# Fitting a minibinder to a lipoprotein's mixed surface

A protein surface that mixes oily and polar side chains poses a double problem. A binder has to cover the hydrophobic groups while supplying hydrogen bonds to the polar groups that it cuts off from water. The target here, a beta-barrel fold lipoprotein from Wenyingzhuangia, has such a surface, with isoleucine, methionine and phenylalanine scattered among serine, threonine and asparagine.

The target sequence is: MKKRVLSMLFIAMTMIACSSDDSSNIEDESISTSEKNNFEVVYTQKGDLDESIIIFNMIGVNDGFVASNIIDKEENKDLGDKPFLSMHEKTEGTYAYTVKDKVESVMITFSSSVDEEASKALEINIKVLKDDKEVYNQDEKIEIGKTLISKSFSVE

The starting minibinder, 70 residues long, is: SIMYRILVTVTMVEKETRKPFSVTREVILSDDELPLLGDIARDVVDEQAEERGIEILGYYWTADMVRIKN

The predicted pose of the binder on its target:
Amino acid sequence: MKKRVLSMLFIAMTMIACSSDDSSNIEDESISTSEKNNFEVVYTQKGDLDESIIIFNMIGVNDGFVASNIIDKEENKDLGDKPFLSMHEKTEGTYAYTVKDKVESVMITFSSSVDEEASKALEINIKVLKDDKEVYNQDEKIEIGKTLISKSFSVE
Amino acid sequence: SIMYRILVTVTMVEKETRKPFSVTREVILSDDELPLLGDIARDVVDEQAEERGIEILGYYWTADMVRIKN
Repeated sequence: MKKRVLSMLFIAMTMIACSSDDSSNIEDESISTSEKNNFEVVYTQKGDLDESIIIFNMIGVNDGFVASNIIDKEENKDLGDKPFLSMHEKTEGTYAYTVKDKVESVMITFSSSVDEEASKALEINIKVLKDDKEVYNQDEKIEIGKTLISKSFSVE
Repeated sequence: SIMYRILVTVTMVEKETRKPFSVTREVILSDDELPLLGDIARDVVDEQAEERGIEILGYYWTADMVRIKN
């Protein structure tokens, strides 16, 4: 079967502080009492993946900055701190991603578009576990020919 | 020419709150126009800063696309 969806990752990151005072100040002046936790995101997908655009982003955050690498639990693989998760390249099923280090929060962004020629709707579920306790659980269904432009949220 | 339907997700950090947020845009570009994605992401950052009345510390973007059938 010929895949119709192509993935492209480009990261151009500019962190402009007034003085580029960043690394040492952040450690010294940042939140002194903010709680840091382990987080796991459990993502499930079912649909016509070859005909769907599916962007899933996860970052761990301390004081507004990306603060941890992300681990693919199934593959036991370090994906870096800003993994590009184009889920149409994966099969139907369940995938789990964890922060490598404890963080104050995780931010998750999901965006998708199901082509009008897709054979079925896309169904996904996103769960977030904070220190092994489920604190977020949401289903989404994207109908054939429809776009869910963005669903972005943070879990603390 | 080859055309793509593209979702571009831009993740930003607001300076005052230090809180991250994301927006996604859908664009249609030809193969020759794919290098413009970075500029499109930059335009999103500028638009969001103006609309929200905030300063953005930094951003990054990702994109995924489907080739449009002819």

However plausible they seem, all the structures and binding effects described here are computed, not measured. Each candidate is built on the incumbent, the best design so far, and compared with it. Residues belong to the binder unless identified as the target's.

## 1. L7→I

L7, on the first strand, rests against the target's I53, S111 and S112. Does it matter if leucine becomes its isomer?

It does: the mutation is a predicted loss, and the starting design stays. I7 reaches the target's I55, S113 and L148, but neither it nor T24 now packs against target S111. Branching closer to the backbone may alter the local fit.

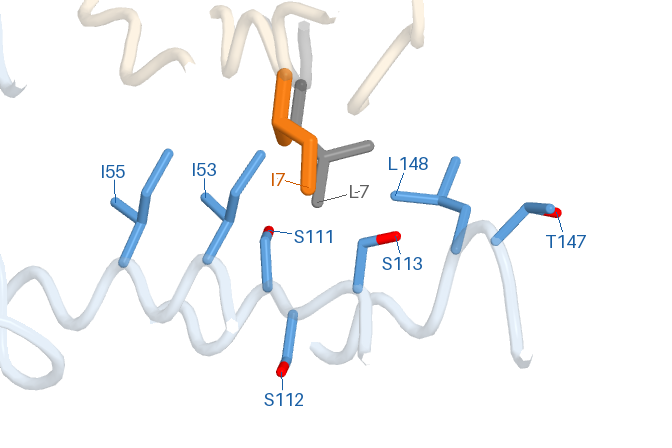
L7→I near target I53, I55, S111 and S112, with the old side chain in gray, the new one in orange and target residues in blue. These views use one predicted model apiece and draw its polar contacts as dashes; the description keeps to bonds found in a majority of the models.

## 2. E26→Q + L57→A

E26, on the second strand, grazes the target's S113 and T147, while L57, on the third, meets target I16. What follows from neutralizing one and trimming the other?

The pair is predicted to be harmful. Q26 settles against target T147, but A57 has no lasting partner. Lost hydrophobic contact is a plausible cause, although the two effects cannot be separated.

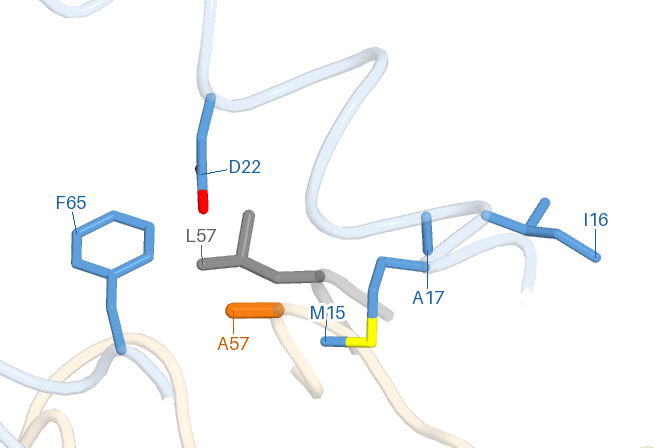
L57→A, shown with target M15, I16 and F65.

## 3. Y4→N + L34→Q

Y4 on the first strand touches target L6, and L34 in the helix touches target M8. Can amides do these jobs?

The result is a large predicted loss. Neither new residue keeps steady contact with the target, probably because polar amides make poor partners for leucine and methionine.

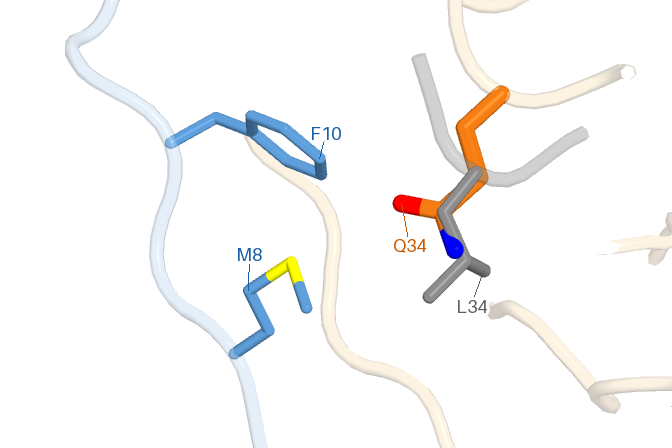
L34→Q beside the target's M8 and F10.

## 4. E26→M + D64→N

E26 lies at the fringe of the site. D64, on the third strand, hydrogen-bonds to the target's S7, S86 and H88 and lies against its I53, I55 and F84. What happens when both acids become neutral?

The change is predicted to destabilize the complex. M26 only brushes the target, and N64 keeps the bond to target S86 but loses the others. An amide may be a poorer acceptor here than a carboxylate, though M26 could share the blame.

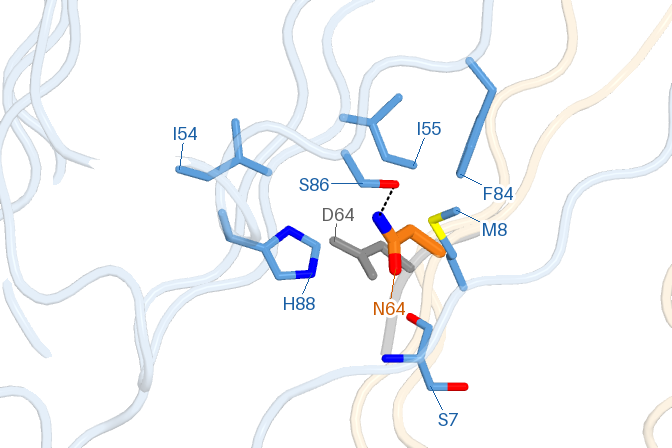
D64→N among the target's S7, F84, S86 and H88.

## 5. R18→E + K69→I

R18, on the second strand, pairs its backbone with target G64 and leans on target F65. K69, in the tail, forms a salt bridge with target E117 but also sits near the target's positive R4. How does reversing one charge and removing the other play out?

This candidate is predicted to be very harmful. It has no reliable modelled placement, so contacts cannot explain the result. Repulsion between E18 and the target's nearby D63 is one possibility.

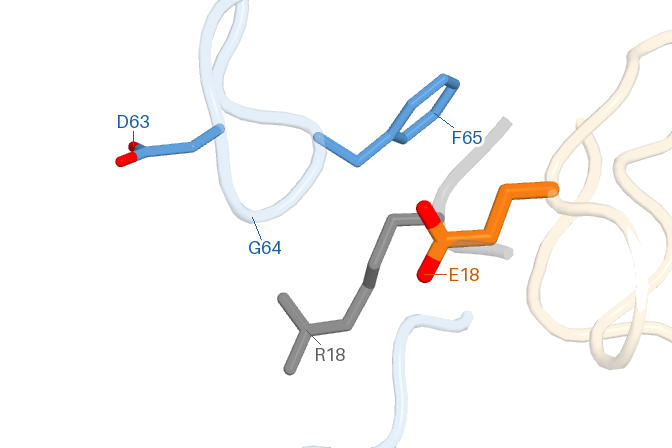
R18→E with the target's D63, G64 and F65.

## 6. R5→Y + K69→N

R5, on the first strand, hydrogen-bonds to target S113 and pairs with the charge of target D115. K69 likewise pairs with target E117. How do uncharged polar residues compare?

They bring a large predicted loss. Y5 lies against target I53, N69 hardly reaches target R4, and the binder shifts, taking L7 off the target's I53 and S111. Giving up polar links at both positions may let the strands slip.

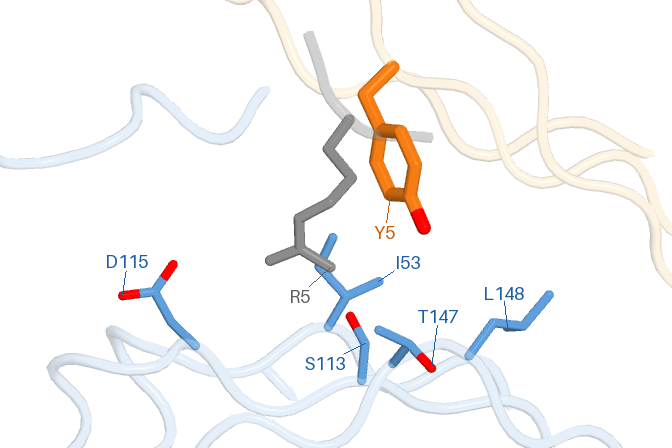
R5→Y near the target's I53, S113 and D115.

## 7. R5→K + T24→L

R5 engages the target's S113 and D115, while T24, on the second strand, hydrogen-bonds to its S111 and S150. What if the first keeps its charge and the second turns hydrophobic?

Together they are predicted to destabilize the complex severely, so the starting design remains the incumbent. The binder moves, and K5 holds target S113 without the salt bridge. L24 covers the target's S111 and S150 but bonds to neither, and burying unpartnered hydroxyls may be part of the cost.

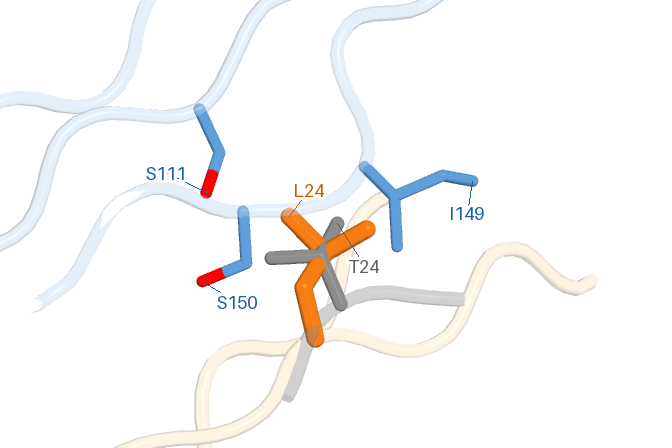
T24→L against the target's S111, I149 and S150.

## 8. P20→L

P20 sits in the second strand, against the target's V61 and M107. What does leucine do in its place?

It gives a predicted gain, and this candidate becomes the incumbent. L20 keeps both partners and extends to the target's I59 and G64, while Y60 picks up target L9 and I59. Leucine probably fills this hydrophobic patch better, and it restores a backbone NH that suits a strand. Some contacts elsewhere lapse, including that of Y4 with target L6.

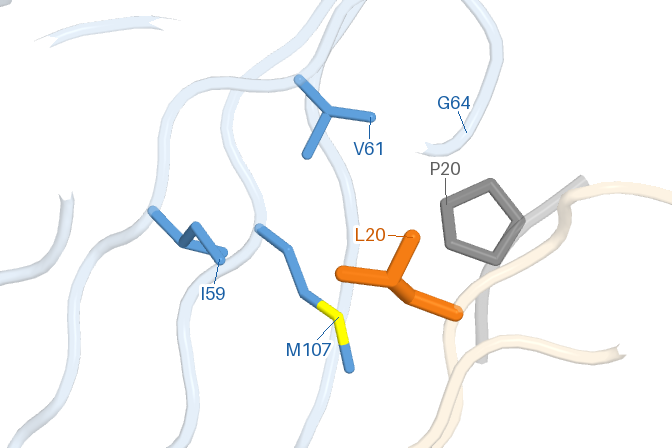
P20→L with the target's I59, V61, G64 and M107.

## 9. V8→L + M65→H

In the new incumbent, V8 on the first strand has no regular target partner, and M65 on the third skims the target's K3, R4, L6 and I53. How much do these mutations matter?

A great deal: they are predicted to be strongly harmful. L8 and H65 still make little or no contact, yet the binder shifts, parting T9 from target I55 and L57 from target F65. The mutated residues' own contacts do not explain why.

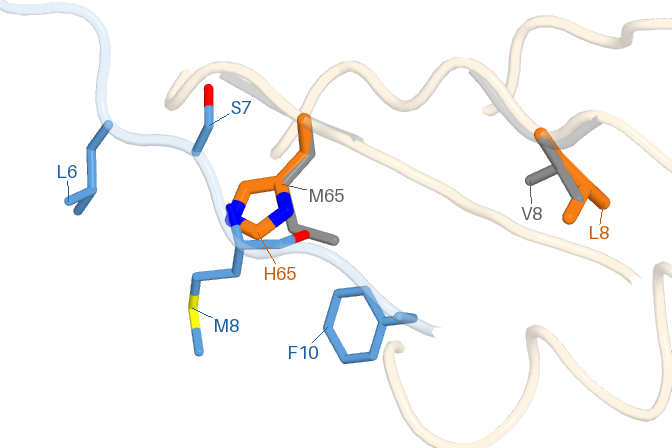
V8→L + M65→H near target L6, S7, M8 and F10, with the old binder superimposed on the new pose.

## 10. R18→G + G58→S

R18 now forms a salt bridge with target D63 and lies against target F65. G58, on the third strand, just reaches target A12. What comes of adding one glycine and replacing another?

A large predicted loss follows. G18 only grazes target G64, and S58 only grazes target M15. Removing arginine's contacts and loosening the strand is a likely explanation, although S58 may contribute.

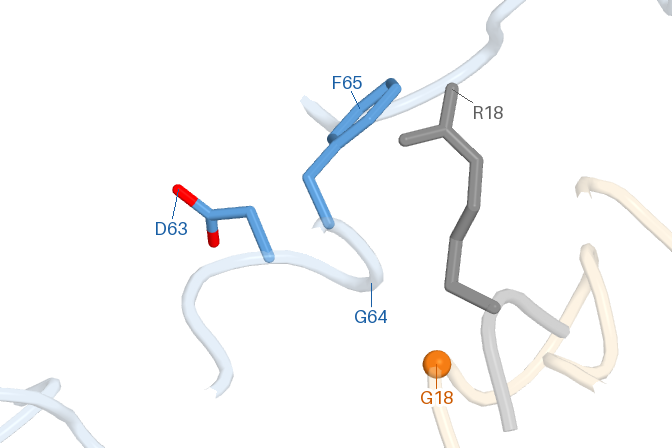
R18→G beside the target's D63, G64 and F65.

## 11. T62→D + V66→A

On the third strand, T62 hydrogen-bonds to target N57 and touches target F84, while V66 meets the target's S52 and I53. How does the site respond to an added charge and a smaller side chain?

The pair is predicted to stabilize the complex, and both mutations join L20 in the incumbent. D62 bonds to the target's N57, S86 and H88 and rests on its I55, while A66 still touches target I53. The carboxylate probably suits this cluster of hydrogen-bond donors, and alanine may give the strand room to settle, but neither can be credited alone. The gain comes even though R5 loses its salt bridge.

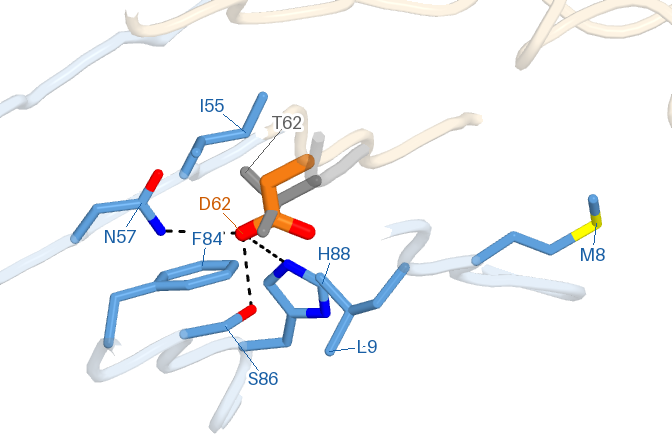
T62→D among the target's I55, N57, S86 and H88.

## 12. A63→Q + D64→T

Next along that strand, the backbone of A63 now bonds to target H88. D64 bonds to the backbone of target I54 and forms a salt bridge with target K90. Do glutamine and threonine suit this stretch?

The predicted loss is large. Q63 pairs its backbone with target M8 instead, and T64 bonds to target S7. The strand appears to trade its polar links with the barrel for less useful ones with the target's N-terminal segment.

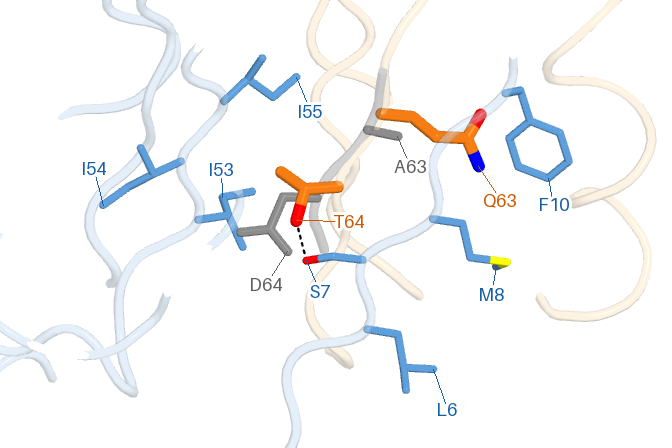
A63→Q + D64→T with the target's S7, M8, F10 and I54.

## 13. F21→V + A63→V

F21, on the second strand, makes glancing contact with target M107, and A63 has its backbone bond to target H88. Valine is common in strands, so how does it fare at both positions?

It is predicted to be harmful. V21 loses touch with the target, while V63, like Q63, gives up target H88 for target M8. A larger residue at position 63 may redirect the backbone, though neither replacement is tested alone.

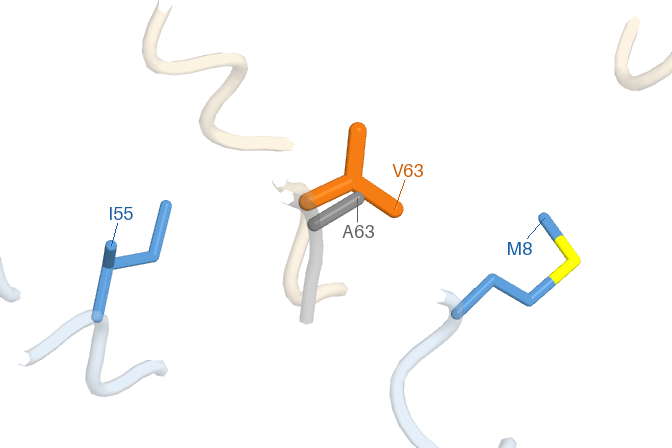
A63→V near the target's M8 and I55.

## 14. L7→T + L57→V

L7 now nestles against the target's I53, S112 and L148, and L57 against its F65. Can shorter, beta-branched residues take over?

They are predicted to destabilize the complex greatly. No trustworthy arrangement emerges, so there are no new contacts to interpret. Together with the earlier mutations at these positions, the result suggests that leucine's shape and reach matter.

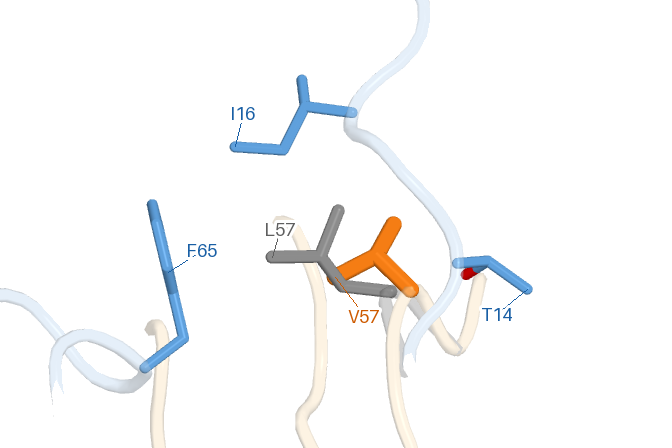
L57→V near target T14, I16 and F65, with the candidate superimposed on the earlier design's pose.

## 15. Y4→E + D62→M

Y4 has no persistent target contact in the incumbent, whereas D62 bonds to the target's N57, S86 and H88. What if the first becomes acidic and the second oily?

The outcome is a large predicted loss. E4 stays unengaged, M62 lies against the target's L9, I11, N57 and F84, and the binder changes position. Methionine cannot reproduce aspartate's hydrogen bonds, which probably matters, though an indirect effect of E4 remains possible.

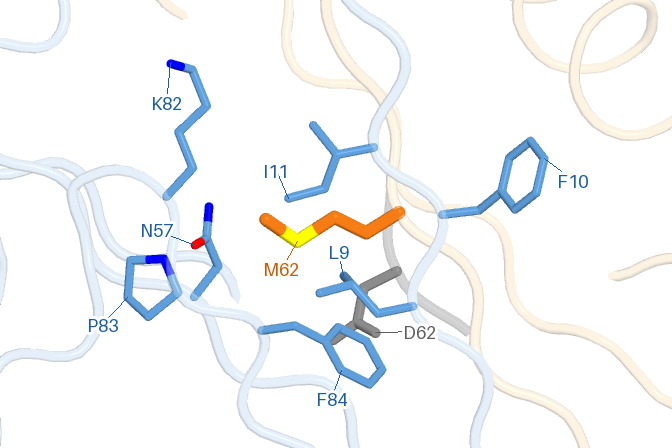
D62→M among the target's L9, I11, N57 and F84.

## 16. R18→W + M65→W

R18 pairs with target D63 and touches target F65, while M65 rests on target L6. What do two broad aromatic rings bring?

They bring a predicted loss. W18 covers the target's G64 and F65, and W65 spreads over its R4, V5 and L6. The added packing may fail to repay the missing salt bridge, or the bulk at position 65 may itself be costly.

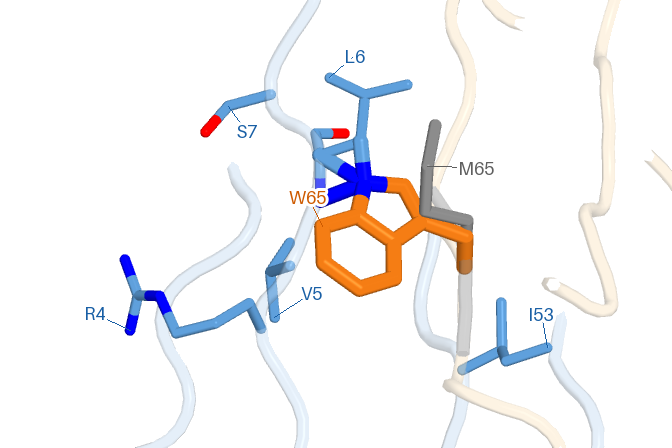
M65→W alongside the target's R4, V5 and L6.

## 17. S22→G

S22, in the second strand, hydrogen-bonds to target T109. Does so small a side chain make a difference?

Its removal is predicted to destabilize the complex. G22 scarcely meets the target's M107 and S152, and T9 also loses its bond to target S111. The missing hydroxyl and a more flexible backbone are both likely contributors.

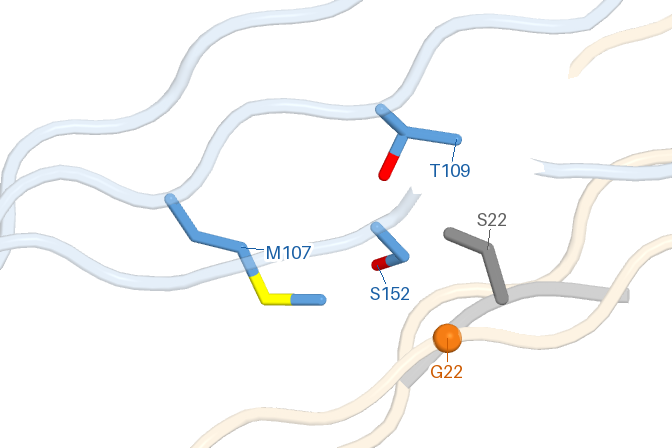
S22→G with the target's M107, T109 and S152.

## 18. I56→Q

I56 lies in the loop before the third strand and makes no sustained contact with the target. What does a polar residue change here?

The mutation is predicted to be harmless, with no clear gain, so the incumbent keeps I56. Q56 also stays clear of the target, which probably explains the indifference.

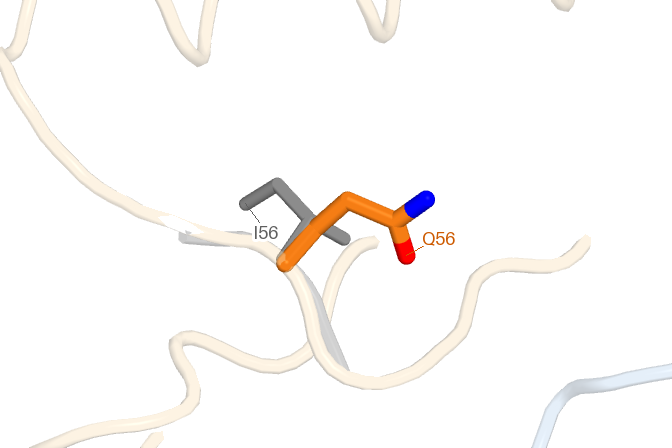
I56→Q, with no target residue close enough to draw.

## What this target wants

The best design overall is candidate 11, which carries P20→L + T62→D + V66→A. It shows a large predicted gain over the start, and its interface is modelled with confidence.

Its sequence is: SIMYRILVTVTMVEKETRKLFSVTREVILSDDELPLLGDIARDVVDEQAEERGIEILGYYWDADMARIKN

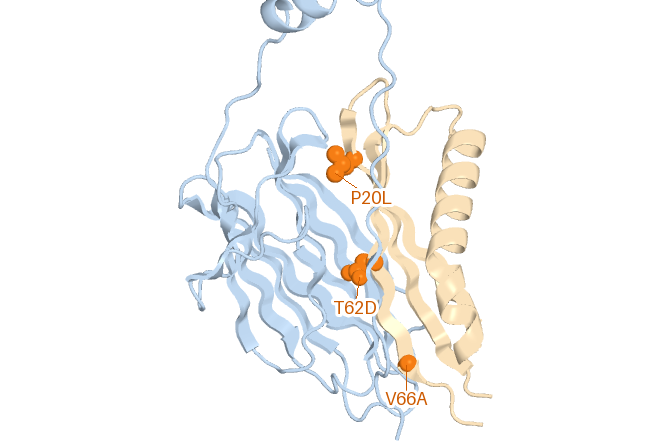
The whole final complex, with the target in pale blue, the binder in pale orange and the side chains from P20→L + T62→D + V66→A as orange spheres.

The predictions favor three binder strands that match the target's chemistry patch by patch. Leucines suit the hydrophobic spots: L20 on target V61 and M107, L7 on target I53 and L148, and L57 on target F65. Small hydroxyl-bearing residues suit the target's own hydroxyls, with T9, S22 and T24 bonding across its T109, S111 and S150.

On the third strand, the predictions favor aspartates beside alanines. D62 serves the target's N57, S86 and H88, D64 engages its K90 and I54 backbone, and A63 and A66 keep the neighborhood compact. Arginines complete the interface, R18 pairing with target D63 and R5 bonding to target S113. The evidence is most direct for positions 7, 20 and 22, where single mutations isolate the effect.

The predictions disfavor oily replacements for hydrogen-bonding residues, glycine in the contacting part of the second strand, shortened or rebranched leucines, and extra bulk at position 63. They also counsel care at strand positions that hardly meet the target, since mutations there can move the whole binder.